# Reviewing a minibinder for a Rhizobium setariae DUF1488 family protein

Target, a DUF1488 family protein from Rhizobium setariae (possibly one domain of it): MEAHVRRLLNYEQHHTPVGSMVVRFYHSGDQIRCYVRQTLADETGDKIFPGEGLDPEVALRLAANRLQDHPDQPIYIELSEGIQWNPDWVEDTAT

Starting binder: PSEEEREFAYLVEVFKSPEGQKILKRIFQGMDDVYQEIRRKIPASEYSPETREFVRLYLLLNRVEEYLLKNGQ

The two are predicted to dock like this:
């Protein structure tokens, strides 16, 4: 329950485990926005969490909240075409 | 303020403490899967009054969580 640095991994359709928490980054006009989902077996469809158009920082925190009982599980980052990772989305750059 | 705005403000006050946020997370552990079943299986035009209230509250609580994450530590 203390502050915990969580691993962030790249989402890859063929290599991301079932049950993984994914934050998708997408273009909304000239802004980058996010939503959060949890992958499931194809036959059941992914769980889509409420909150479209989330700020990237908020989306990452929301995903971490949904994984609170599993501090070792990573969050997977899915960047739509043309989006580059921005380190400022994660403020803690431990020195 | 509208009644909706008062309800939102009240829930923010209830859940803004560390203890309140721990409880909110446990509430989501109970509600997330039920919401996903409703979302996938029931058209909104067919919601019962009970289902409509469940969905309303669940979405409101998610807005509270978003707010606290954006403005809280």
């Amino acid at each position: 329950m203390e502050a915990h640095v969580r691993r962030l991994l790249n989402y890859e359709q063929h290599h991301t485990p079932v049950g993984s928490m994914v934050v998708r980054f997408y273009h909304s006009g000239d802004q980058i926005r996010c939503y959060v989902r949890q992958t499931l077996a194809d036959e059941t469809g992914d769980k889509i969490f409420p909150g479209e158009g989330l700020d990237p920082e908020v989306a990452l925190r929301l995903a971490a909240n949904r994984l609170q009982d599993h501090p070792d599980q990573p969050i997977y980052i899915e960047l739509s075409e043309g989006i580059q990772w921005n380190p400022d989305w994660v403020e803690d750059t431990a020195t | 303020p509208s009644e909706e705005e008062r309800e939102f403000a009240y829930l923010v006050e209830v859940f803004k403490s560390p203890e309140g946020q721990k409880i909110l997370k446990r509430i989501f552990q109970g509600m997330d899967d039920v919401y996903q079943e409703i979302r996938r299986k029931i058209p909104a035009s067919e919601y019962s009054p009970e289902t409509r209230e469940f969905v309303r509250l669940y979405l409101l609580l998610n807005r509270v969580e978003e707010y606290l994450l954006k403005n809280g530590q």

All structures and binding effects described here were predicted by computation, and none was measured in an experiment.

## Around target residues N65 to D69

The first candidate, K25H in the binder's second helix, was a better predicted binder than the starting design. The lysine had rested against target N65 and Q68. The histidine lay against target Q68 and D69 and formed hydrogen bonds with both. Its compact ring can donate and accept hydrogen bonds, which probably suited this pairing of an amide and a carboxylate better than a long, flexible lysine did. K25H was carried forward.

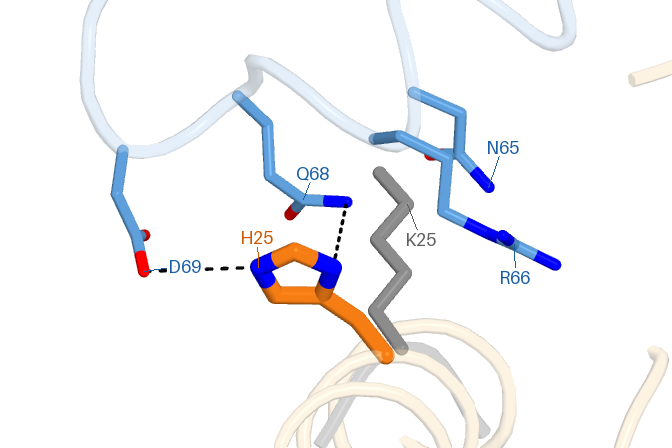
K25H beside target N65, R66, Q68 and D69, with the old side chain in gray, the new one in orange and the target's residues in blue. Each close-up shows one of several predicted models, with close polar atoms joined by dashes; a bond that most other predictions lack is treated as absent in the text.

H25M+E65R was expected to be a far weaker binder than the best design so far. Binder H25 had held target Q68 and D69, while binder E65, in the third helix, had made a hydrogen bond to target N65 and a salt bridge to target R66. The candidate could not be placed reliably on the target, so its new contacts were unknown. Methionine lacks the histidine's polar groups, and an arginine at 65 would face another positive charge. Either change could have been responsible, and neither was kept.

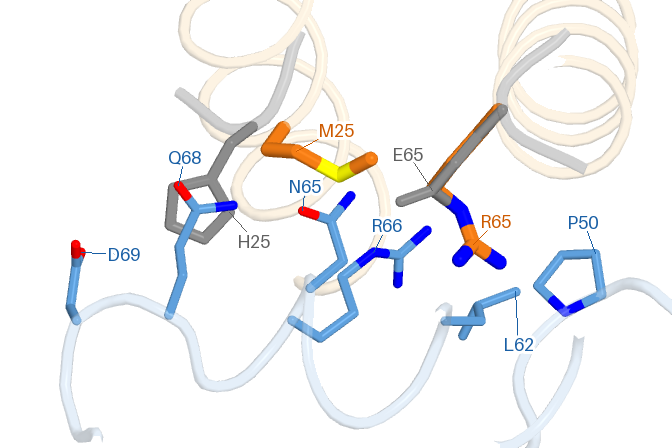
H25M+E65R laid onto the earlier design's pose, with target P50, L62, N65, R66, Q68 and D69.

## The third helix and the surface near target L54

With E66I+K70Y, the binder came out ahead in the prediction. Both positions lay near the end of its third helix. Isoleucine touched target L54 just as the glutamate had, but offered the leucine a nonpolar partner in place of a charged one. In the best design so far, binder K70 had only leaned on target V58. Tyrosine kept that contact, lay against target D55 and formed hydrogen bonds to both its side chain and its backbone. Binder E65 also gained a contact with target L62.

A ring tipped with a hydroxyl plausibly suited a spot where a valine sat beside an aspartate, although the benefit could not be divided between the two replacements. Both joined K25H in the best design so far.

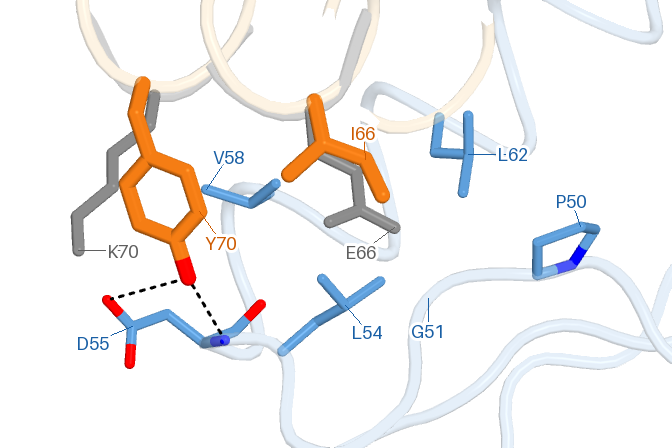
E66I+K70Y with target P50, G51, L54, D55, V58 and L62.

## Along both sides of target R66

K22Q left predicted binding about the same. The lysine, in the binder's second helix, had made no lasting contact with the target, whereas the glutamine reached target Q68 with a hydrogen bond. Two amides pair readily, but a bond at the edge of an interface may be worth little more than the bonds to water that it replaces. The replacement was not kept.

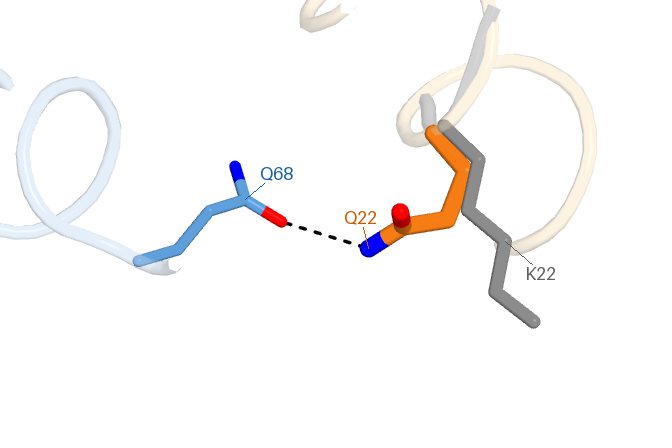
K22Q near target Q68.

F28L+Y70K was predicted to weaken binding greatly. Binder F28, in the second helix, had lain against target R66, which the smaller leucine only grazed. An aromatic face is a good partner for arginine's flat, charged end, and leucine cannot provide one. Lysine at 70 still touched target V58 but lost the tyrosine's hold on target D55.

Other contacts shifted too. Binder H25 lost its hydrogen bond to target Q68 and met R66, while binder L69 left target V58 and touched N65. With two rings removed at once, the loss could not be assigned to either, and the candidate was dropped.

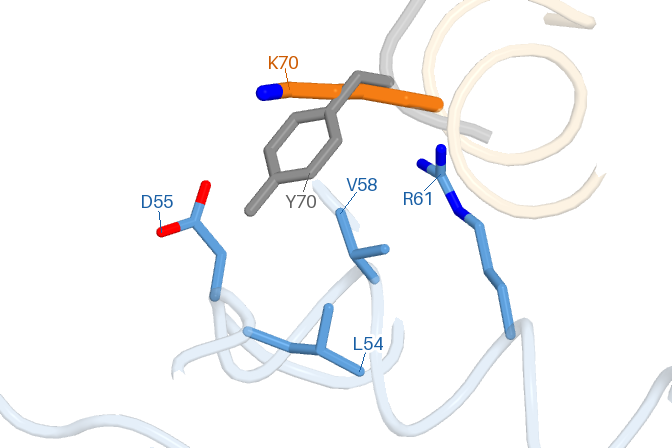
Y70K with target L54, D55, V58 and R61.

Q29K+E65M also fell far behind in the prediction. Binder Q29, in the second helix, had formed a hydrogen bond with target D69. Lysine might have paired with that aspartate, but it merely brushed target R66. Methionine at 65 preserved the contact with target L62 while giving up the hydrogen bond to N65 and the salt bridge to R66. Binder H25 traded target Q68 and D69 for a hydrogen bond to N65, and binder K22 picked up contacts with Q68. The rearranged network apparently did not make up for the lost polar pairs, so neither replacement was retained.

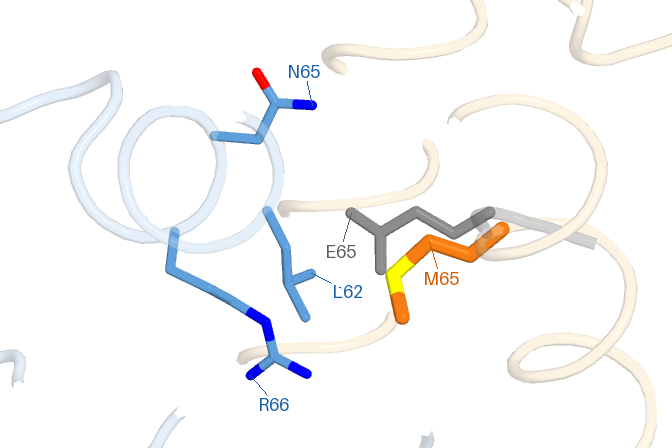
E65M with target L62, N65 and R66.

E65I on its own made a far poorer predicted binder. The isoleucine lost the glutamate's bonds to target N65 and R66 and hardly reached target L62. Once again binder H25 moved from target Q68 and D69 toward N65, and a new salt bridge between binder R26 and target D69 did not rescue the design.

This single replacement showed that position 65 mattered in its own right. Glutamate probably fitted because its carbon chain could touch the leucine while its carboxylate engaged two polar neighbors. E65 stayed.

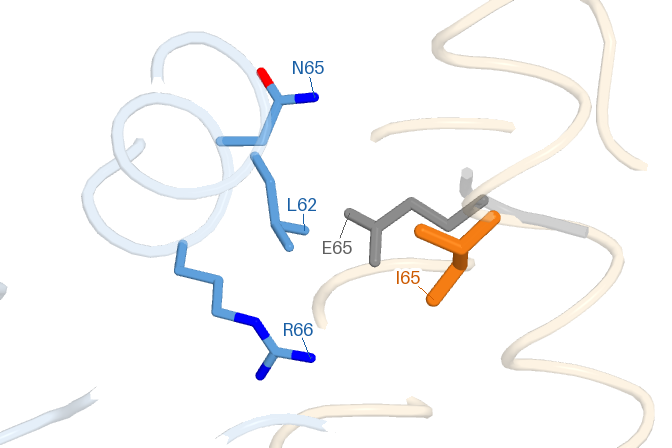
E65I with target L62, N65 and R66.

For E7L+K22Q, the prediction was essentially unchanged. Position 7, in the binder's first helix, made no persistent target contact as either glutamate or leucine. Position 22 made none either, so the hydrogen bond seen earlier between Q22 and target Q68 did not recur. That suggested the bond had been marginal, and the pair was set aside.

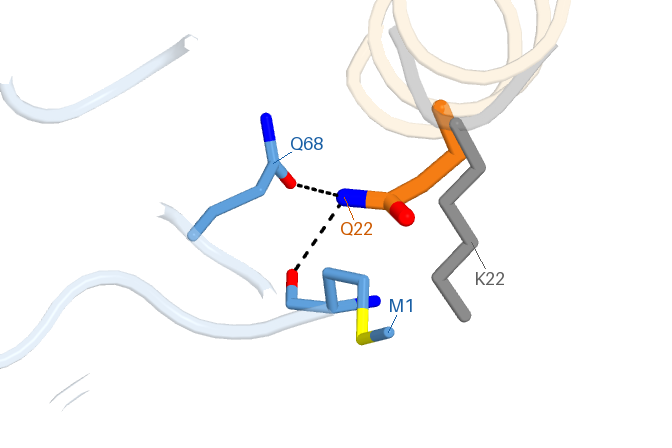
K22Q with target M1 and Q68.

The candidate F28E+E65W was expected to be a much weaker binder. It removed two partners of target R66, the ring of binder F28 and the carboxylate of binder E65, the latter also bonded to target N65. No dependable bound structure emerged, so there were no new contacts to examine. Moving the negative charge to 28 and placing a ring at 65 evidently did not reproduce the original arrangement, perhaps because each group needed its particular approach to the arginine. The candidate was discarded.

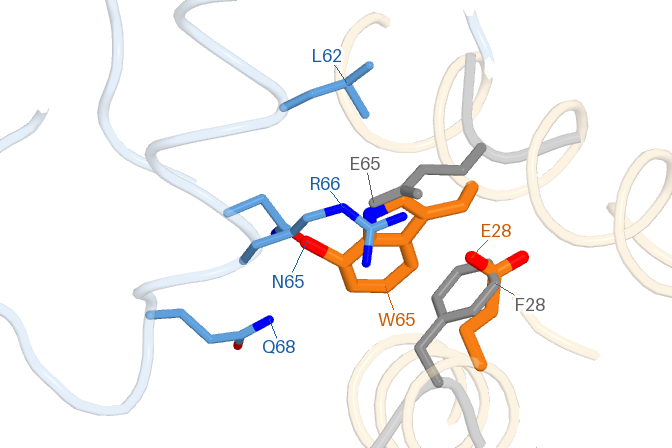
F28E+E65W with target L62, N65, R66 and Q68.

## The second helix and the target loop around K47

D32S alone was predicted to weaken binding sharply. The aspartate, in the binder's second helix, had formed another salt bridge with target R66. Serine made a hydrogen bond to target K47 instead, and binder R39 lost its hydrogen bond to the backbone of target D46. A small neutral hydroxyl was probably a poor substitute for a carboxylate beside the arginine, even though it found a partner. D32 was retained.

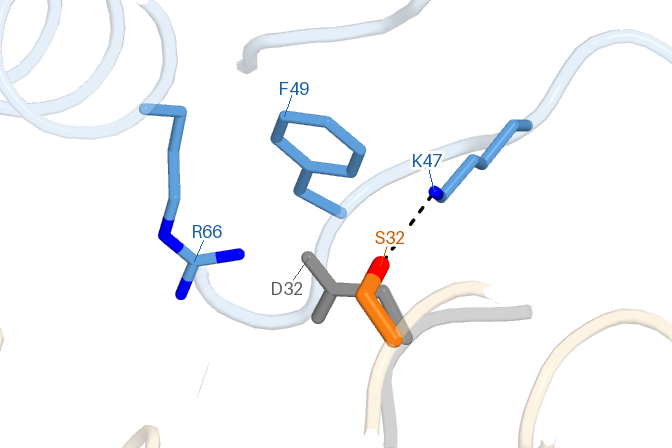
D32S with target K47, F49 and R66.

D32Q+R39K came out behind in the prediction. Glutamine at 32 settled against target F49 but, like serine, gave up the salt bridge to target R66. Further along the helix, binder R39 had bonded to the backbone of target D46 and rested on I48, while lysine kept no regular contact. Arginine's longer reach and several hydrogen bond donors may have suited the loop backbone better.

The setback was smaller than with D32S. The contact with F49 may have offered some compensation, but the paired replacements left that uncertain. Neither was adopted.

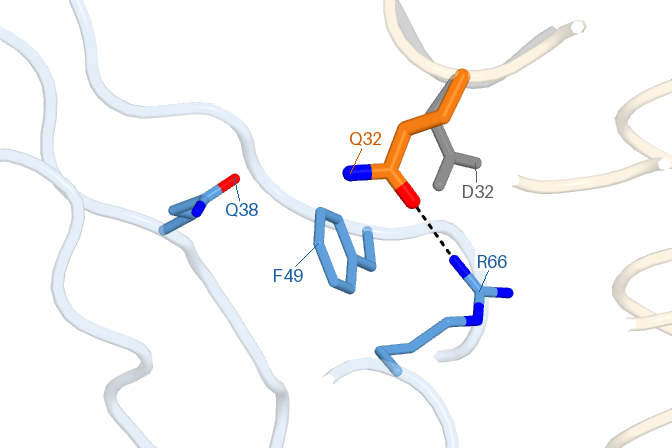
D32Q with target Q38, F49 and R66.

Q29M+R40K gave a much poorer predicted binder. Methionine at 29 lay against target F49 and R66 in place of the glutamine's hydrogen bond to D69. At 40, also in the second helix, arginine had bonded to the backbone of target G45, and lysine instead formed a salt bridge with target D42.

The changes spread across the interface. Binder D32 switched from target R66 to K47, and binder Q36 lost its hydrogen bond to the backbone of target I48. Binder H25 lost its bond to target D69 while gaining contacts with R66 and the backbone of N65. The new interactions seemed to come at the cost of the established fit, and the pair was rejected.

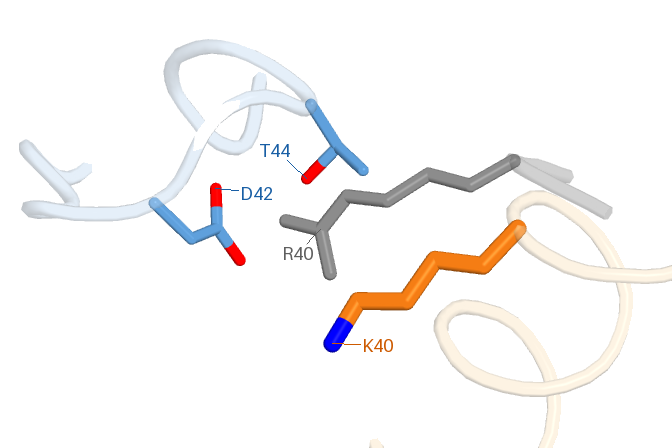
R40K with target D42 and T44, with the old binder laid onto the new pose.

E46K made no appreciable difference to predicted binding. The position lay in a binder loop, and neither side chain was in sustained contact with the target. That probably explained why even a charge reversal was tolerated. The best design so far kept its glutamate.

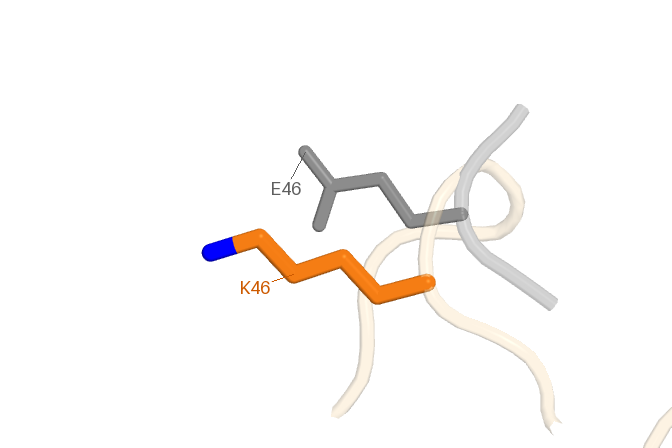
E46K, with no target residue close enough to be drawn.

Q36N+Y70K was expected to be a weaker binder. In the second helix, the shorter asparagine preserved both of the glutamine's interactions, touching target K47 and bonding to the backbone of I48. Binder D32 also gained a contact with target F49. Lysine at 70, however, again kept only target V58 and lost the bonds to D55, and binder L69 again lost touch with V58. The contacts pointed to Y70K as the likelier cause, though it was never tested alone. Neither replacement was carried forward.

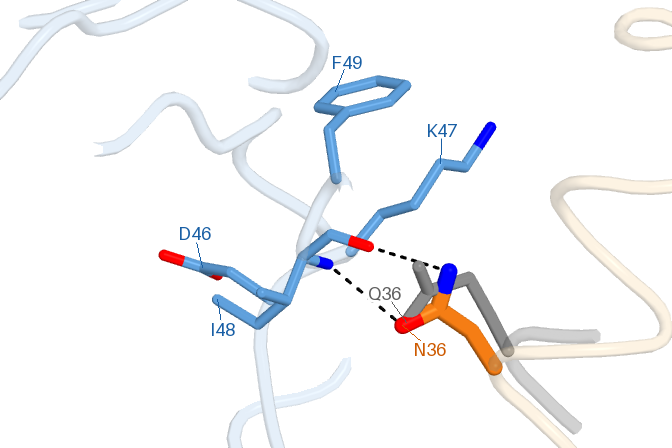
Q36N with target D46, K47, I48 and F49.

## The third helix from target P50 to L62

The prediction put L59R+L69G far behind the best design so far. Binder L59 had rested on target P50. Binder L69 had fitted against target V58, R61 and L62, with its backbone also bonded to R61. The candidate's position on the target was too uncertain to yield contacts. Arginine would bring a charge to a nonpolar contact, while glycine would remove a well-placed side chain and could loosen the helix. Either might explain the result, and both leucines stayed.

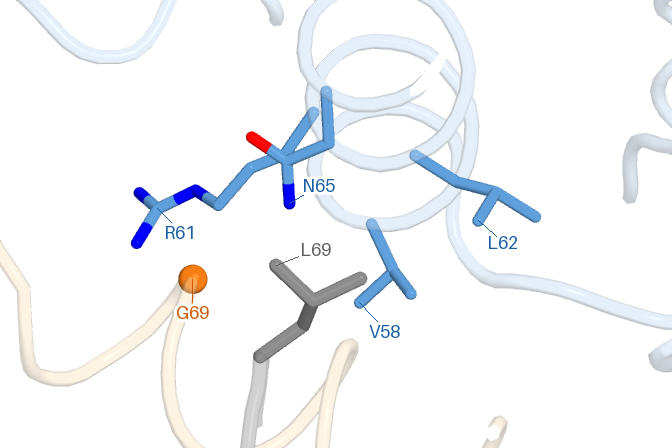
L69G with target V58, R61, L62 and N65.

N62S+I66E was predicted to weaken binding by a wide margin. Binder N62 had touched target P50 and formed a hydrogen bond with R66, and the shorter serine kept only the proline contact. The restored glutamate at 66 still met target L54, but put a charge back beside that nonpolar residue. Binder Y70 also lost its hydrogen bond to the side chain of target D55. Both replacements plausibly contributed, though their shares were unknown, and the candidate was not kept.

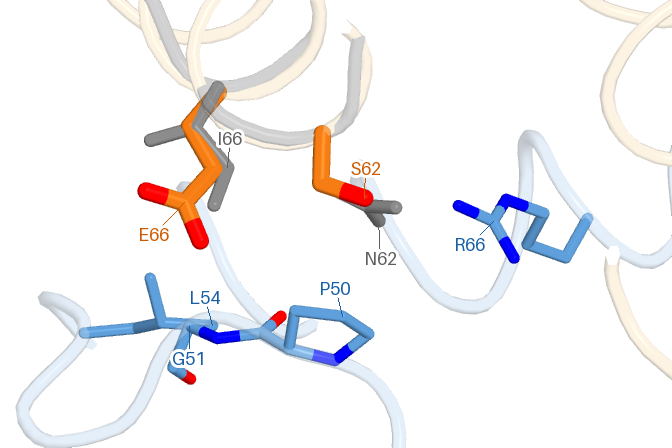
N62S+I66E with target P50, G51, L54 and R66.

## Position 30 in the second helix

G30A was about as good a predicted binder as the best design so far. Neither glycine nor alanine engaged the target in any lasting way. Alanine generally favors helices more than glycine does, but any such benefit did not show in the binding prediction, and G30 remained.

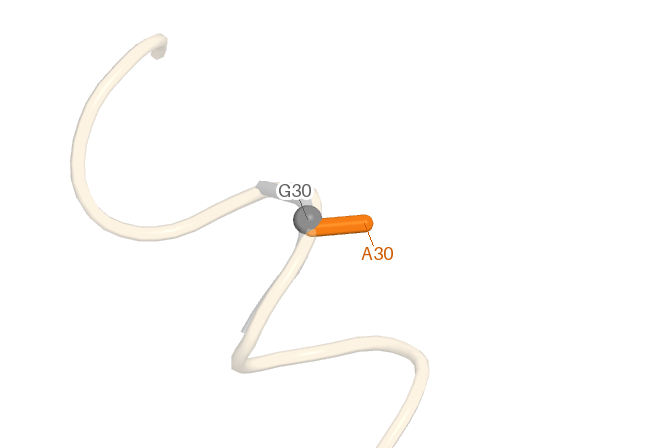
G30A, with no target residue close enough to be drawn.

## The resulting design and the target's preferences

The best design overall carried K25H+E66I+K70Y. It was a far better predicted binder than the starting design, and its interface was modelled with confidence.

Final binder: PSEEEREFAYLVEVFKSPEGQKILHRIFQGMDDVYQEIRRKIPASEYSPETREFVRLYLLLNRVEIYLLYNGQ

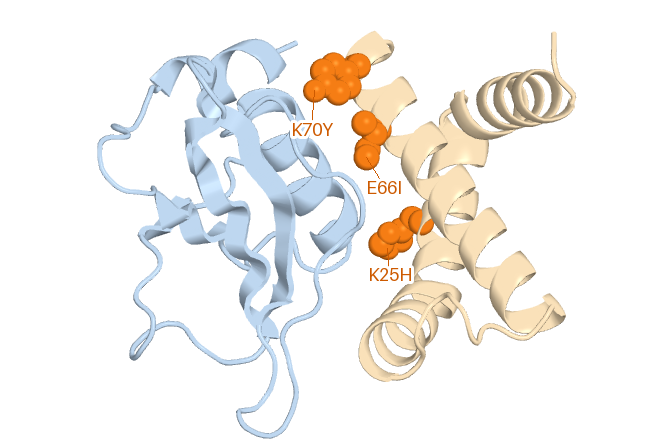
The whole final complex, with the target in pale blue, the binder in pale orange and the side chains that differ from the start as orange spheres.

The predictions favored a binder that surrounded target R66, with carboxylates at binder positions 32 and 65, an aromatic ring at 28 and an amide at 62. The evidence was firmest for D32 and E65, since replacing either alone caused a large predicted loss. Nearby, histidine at binder position 25 suited target Q68 and D69, with binder Q29 offering D69 a second hydrogen bond.

On the target surface around L54, V58 and L62, the predictions favored nonpolar side chains at binder positions 66 and 69, and a tyrosine at 70 that could also bond to target D55. This support came only from paired replacements. Along the target loop, the favored design kept binder Q36, R39 and R40 bonded to the backbone and binder L59 against P50. Binder Y35 and Y58 also met P50, and binder D33 paired with target K47, but those three were never varied.

The predictions argued against removing the acids beside target R66, and against trading established hydrogen bonds for new contacts that rearranged the interface. Bringing charge to the nonpolar contacts or shrinking the side chains that covered them also appeared unfavorable. The replacements tried at binder positions 7, 22, 30 and 46 made little predicted difference.